How can a small protein grip a surface where oily side chains lie among charged ones? It has to cover the former without stranding the latter away from water. That is the problem posed by the MGS-like domain of the carbamoyl phosphate synthase large chain from Sulfurisphaera tokodaii.

Target sequence: NKIPNKEGIALVYGTTNVEYLKIAAKNLIDYGITVYTLSEASIGIEEKSINDIIELIKNRKVEIVVTDGYLKHIDYEVRRIAVDYNIPIILNGRLGAEVTRAFSHPNVTYYEISEYGAGI

Starting 70-residue minibinder: SSDESSGEAFLEFANFIDKNKSKSVSKKTRKALIKSAKDAAKAPPKKKMKKTRKFLKNLTKYNKELFNSQ

The two are predicted to dock like this:
Amino acid sequence: NKIPNKEGIALVYGTTNVEYLKIAAKNLIDYGITVYTLSEASIGIEEKSINDIIELIKNRKVEIVVTDGYLKHIDYEVRRIAVDYNIPIILNGRLGAEVTRAFSHPNVTYYEISEYGAGI
Amino acid sequence: SSDESSGEAFLEFANFIDKNKSKSVSKKTRKALIKSAKDAAKAPPKKKMKKTRKFLKNLTKYNKELFNSQ
């Protein structure tokens, strides 16, 4: 029954499926976890640079990463360190919204947007 | 209720993984990810969080195998 630790943070960033990414971020905020985006691919919430995020990951502060999978170089850097530190990373905006909805609002019904993401 | 969410994103993801069998990921890891996605999609509201947590654990292992095979 454990979900992302509220004392940690979540990272949500991307440029293509921003509406799904904003939904994921709102779900995480409603759950009570601190959410940042990347300055390099901001969804319009509090920003951190990629270097700051790398340090947060190394310090075991990041619990989950959600992005839309359209930013080759940024996604590669974030994926590599998330994998090294066993952090869940979702590269599909719609899936990210669904996952975070299940954590933050387990009894609330949502309709899915039909747009396809570029997940793994 | 969350029963009406249908879990469509989970099922579409499971289908995508099943159709795009990476040689870098073991069959065991791929099948576990698919199963946990389907379980999360159809989980009743009281179990949805637990099943989604298991999905995330399997996704992390899947990504580890996929990325580190390079």

All structures and outcomes here are computed, not measured. Initially, the binder's first helix lies against target R94, L95, E98 and V99, while its third runs from target F103 across I90 to R80. Each mutant is compared with the template, the best design so far. Residues belong to the binder unless identified as the target's.

Problem: Is the binder worse than the template after F55→W?

Solution: Yes, it is predicted to bind worse. F55, on the third helix, rests against target L95 and V99. Tryptophan keeps both and adds target I90, but the binder shifts and T52 loses target A102 and F103. The larger ring may disturb the neighbouring fit.

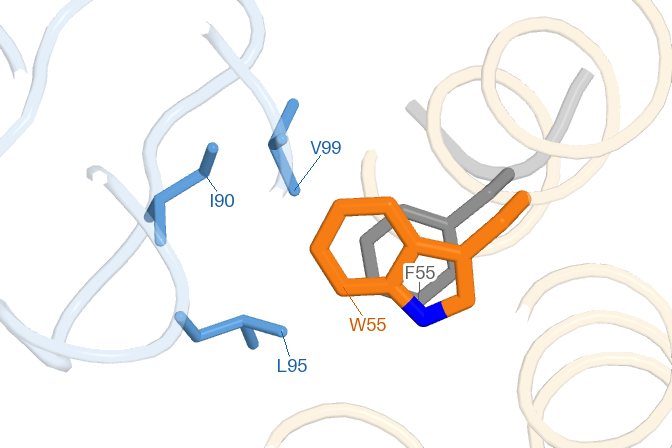
F55→W, with the old side chain gray, the new one orange, and target I90, L95 and V99 blue. These views use one predicted model apiece and draw its polar contacts as dashes; only those that persist from model to model count as bonds in the text.

Problem: What is the net effect of L59→W on binding?

Solution: Essentially none is predicted. The third-helix leucine only grazes target I89 and I90, whereas tryptophan hydrogen-bonds to the former's backbone. The binder moves, separating T52 from target F103 and L56 from target I90, perhaps cancelling the benefit.

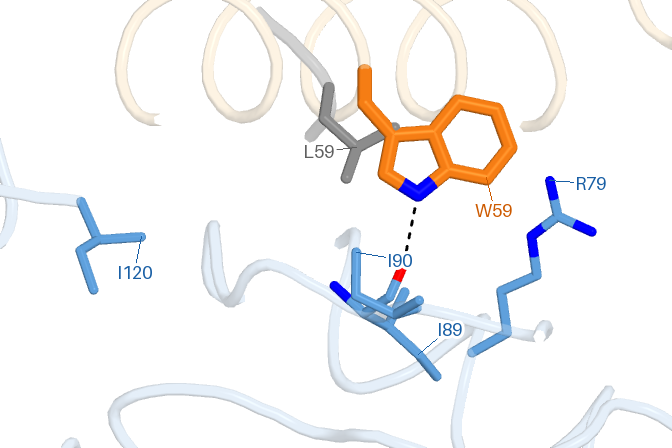
L59→W beside target R79, I89 and I90.

Problem: In short, what should we expect from R53→A?

Solution: It is expected to enhance binding greatly, and this mutant becomes the template. The third-helix arginine hardly reaches target I3, and alanine merely brushes target N1, K2 and I3. These contacts explain little, though removing a bulky positive side chain near target K2 could ease crowding or repulsion.

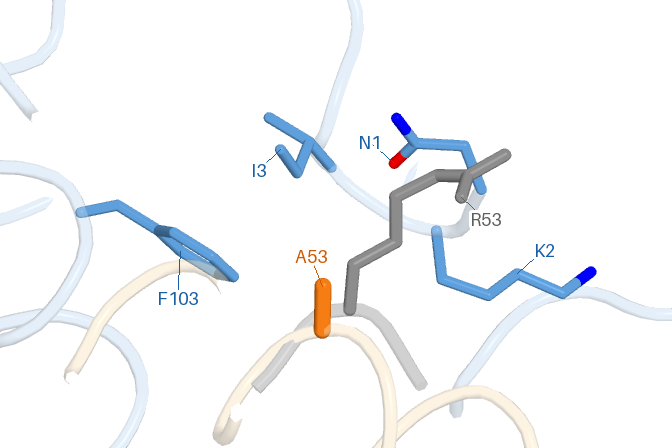
R53→A beside target N1, K2, I3 and F103.

Problem: Does T52→W make a worse binder?

Solution: Yes, predicted binding is far worse. Threonine nestles among target V99, A102 and F103. Tryptophan keeps target A102 but trades the other two for E98, suggesting that it is too large for this hydrophobic niche.

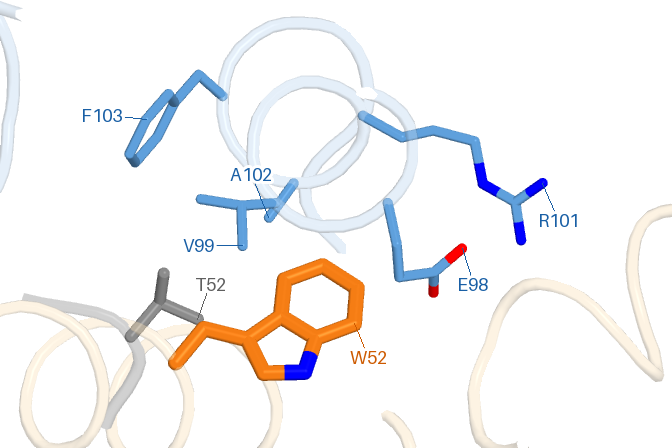
T52→W beside target E98, V99, A102 and F103.

Problem: On balance, what does L59→R do?

Solution: It brings a large predicted loss in binding. In the current template, leucine sits against target I90, while arginine only skims target I89, I90 and L91. Since tryptophan is tolerated in the earlier template, charge seems a likelier culprit than size.

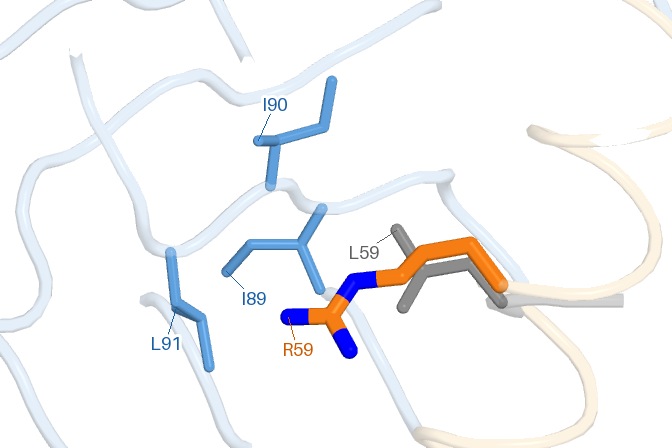
L59→R beside target I89, I90 and L91.

Problem: What is the expected effect of K46→L + F55→I + K57→H?

Solution: Binding is expected to diminish sharply. Along the third helix, L46 gains target N107 and H57 gains target N1, but I55 gives up the ring's hold on target L95 and V99. A9 and F10 also lose contacts there. Uncovering that patch plausibly hurts, although no substitution is tested alone.

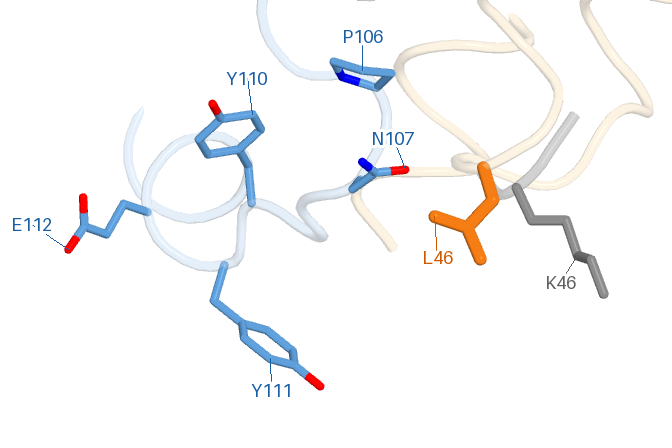
K46→L beside target P106, N107 and Y110.

Problem: Is binding weaker after L56→F?

Solution: Yes, it is predicted to be far weaker. Leucine fits among target K2, P88, I90, V99 and F103. A rigid ring may overcrowd that space, but the mutant cannot be placed reliably, so its contacts are unknown.

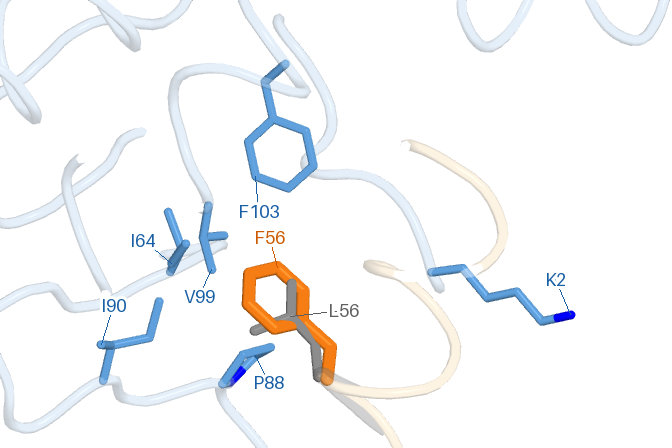
L56→F with target P88, I90, V99 and F103.

Problem: What net change follows K50→L?

Solution: Modelled binding stays about level. Neither lysine nor leucine holds a lasting target contact from this third-helix position, so the added hydrophobic surface appears to go unused.

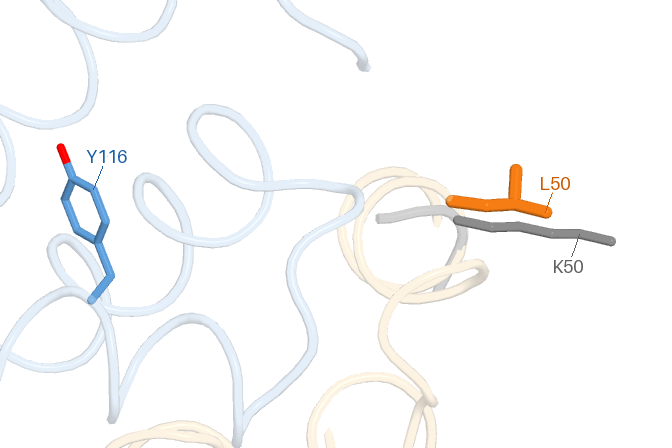
K50→L with target Y116.

Problem: Briefly, how should M49→Y affect binding?

Solution: It is expected to diminish binding. Both side chains touch target I3 and F103, so the contacts leave the loss unexplained. Flexible methionine may follow this surface better than a flat ring.

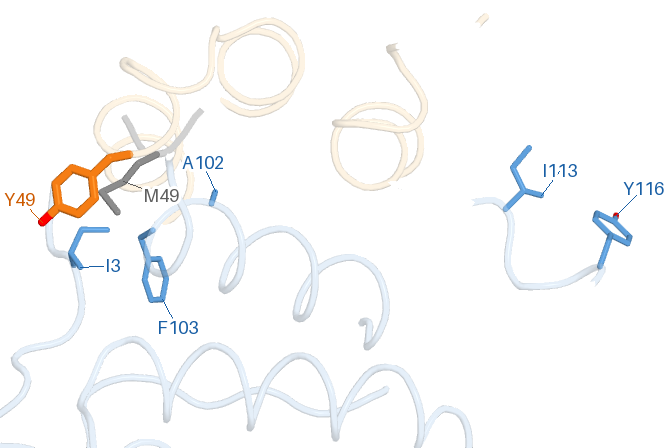
M49→Y beside target I3, A102 and F103.

Problem: Does S5→A leave the binder worse off?

Solution: No, predicted binding is about the same. This loop serine only brushes target R94 and E98, and alanine has no persistent partner. The hydroxyl apparently contributes little.

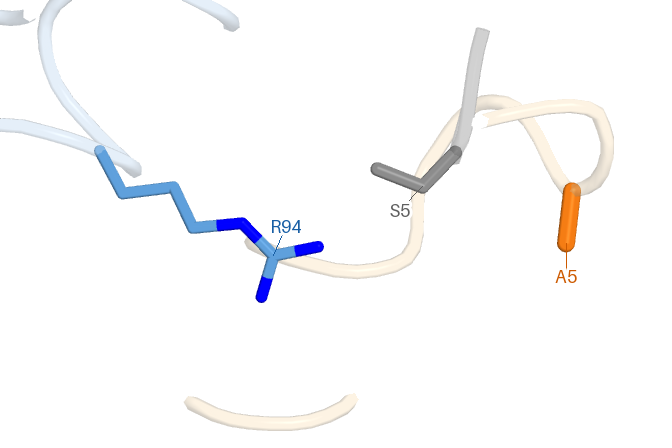
S5→A with target R94.

Problem: What is the net result of F13→W + P45→I + A53→L?

Solution: No appreciable change in binding is predicted. W13 keeps target L95 and adds N92, I45 reaches target H105, and L53 settles against target K2 and I3. Meanwhile A9 loses target L95 and T52 loses target F103, so gains and losses may balance.

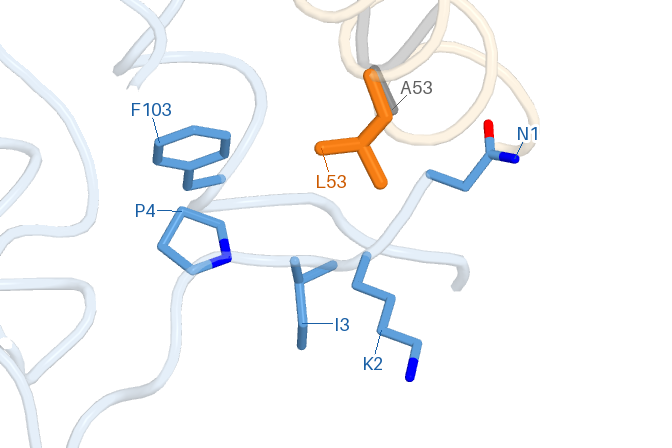
A53→L beside target K2, I3 and F103.

Problem: What should we expect from E12→R + L56→F + T60→V?

Solution: Expect much weaker binding. The first helix's salt bridge from E12 to target R94 gives way to neighbouring positive charges. F56 loses target K2 and I90 while gaining I3 and I64, and V60 trades target K2 for P88. Repulsion probably contributes, but L56→F already fares badly alone.

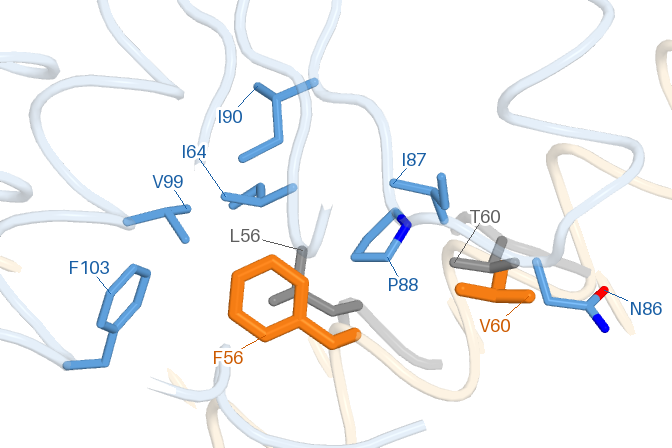
L56→F + T60→V beside target I64, N86, P88 and F103.

Problem: Is the K50→Y mutant a poorer binder than the template?

Solution: No, its computed binding is similar. S6 picks up target Y110, but tyrosine, like lysine and leucine at this position, finds no stable partner on the target.

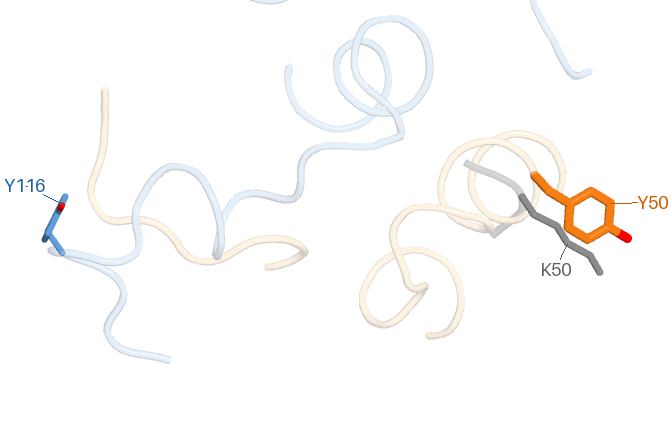
K50→Y with target Y116.

Problem: Taken together, what do E8→P + F55→E + L56→F do?

Solution: They cause a large predicted loss in binding, with no trustworthy placement of the binder. Proline cannot keep E8's salt bridge to target R94, and glutamate puts charge where F55 covers target L95 and V99. Either could hurt, though L56→F might suffice.

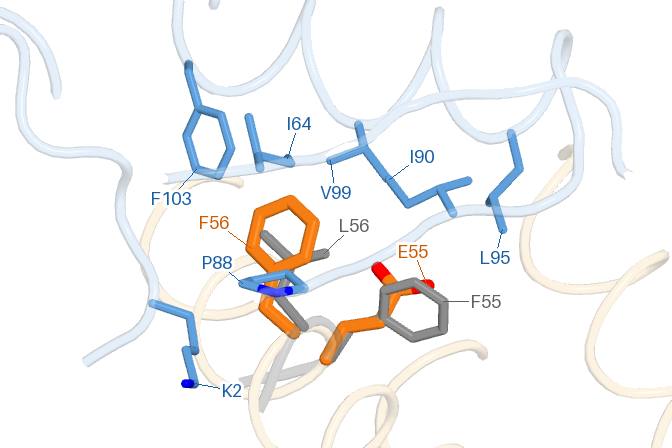
F55→E + L56→F, laid onto the template's pose, with target I90, L95, V99 and F103.

Problem: What is the expected effect of E4→K?

Solution: It is expected to enhance binding, and it joins R53→A in the template. The loop glutamate has no regular partner, whereas lysine lies against target I113. That packing may outweigh having its positive charge near target R94.

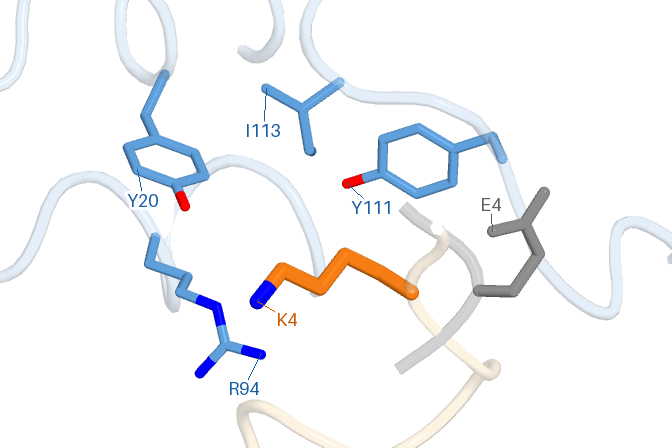
E4→K beside target R94, Y111 and I113.

Problem: Is the binder worse after S6→P + A9→P + F16→D?

Solution: No, it is predicted to bind better, and all three enter the template. The binder repositions, with P6 meeting target R94 where serine meets target T109. P9 keeps target R94 and E98 but loses L95, and G7's backbone hydrogen bond switches from target E98 to R94. Position 16 has no sustained contact either way. The prolines may stiffen the entry to the first helix, but the credit cannot be divided.

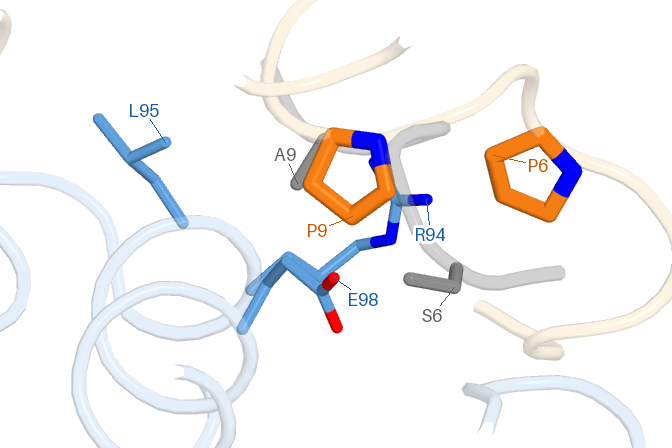
S6→P + A9→P, with the old binder laid onto the new pose beside target R94, L95 and E98.

Problem: What is the net effect of L56→Q?

Solution: A net loss in binding is predicted. Glutamine retains target P88, V99 and F103 but lets go of K2 and I90. Its polar amide probably suits this largely oily pocket less well than leucine does.

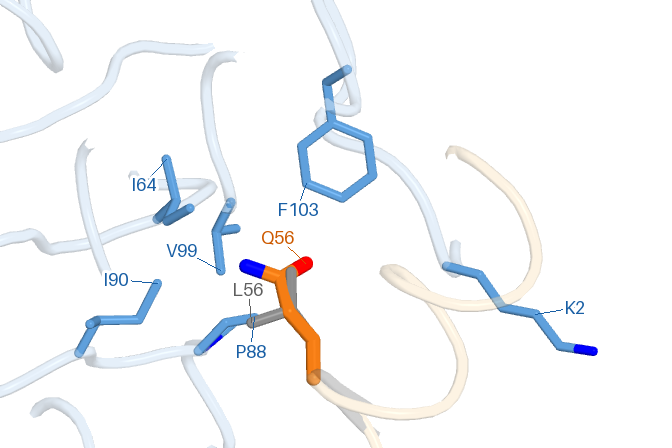
L56→Q beside target K2, P88, I90, V99 and F103.

The best design overall carries E4→K + S6→P + A9→P + F16→D + R53→A. It has a confidently modelled interface and is predicted to bind far better than the start.

Final sequence: SSDKSPGEPFLEFANDIDKNKSKSVSKKTRKALIKSAKDAAKAPPKKKMKKTAKFLKNLTKYNKELFNSQ

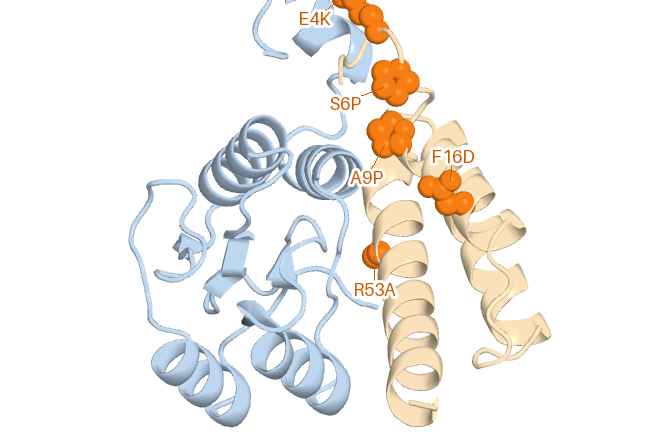
The final complex, with the target pale blue, the binder pale orange and the substituted side chains as orange spheres.

The predictions favor a closely fitted hydrophobic face: F10, F13 and F55 over target L95, M49 and compact T52 against target F103, L56 among target P88, I90 and V99, and an uncharged, hydrophobic residue at 59. Polar contacts flank that face, with E12 pairing with target R94, and N63, K64 and N68 hydrogen-bonding to the target's I89 backbone, N86 and R80, respectively.

At the edges, they favor alanine over arginine at 53, lysine at 4, and prolines at 6 and 9 together with aspartate at 16. Positions 5 and 50 tolerate the substitutions tried. The predictions argue against larger aromatic side chains at 49, 52, 55 and 56, a polar amide at 56, and arginine at 59.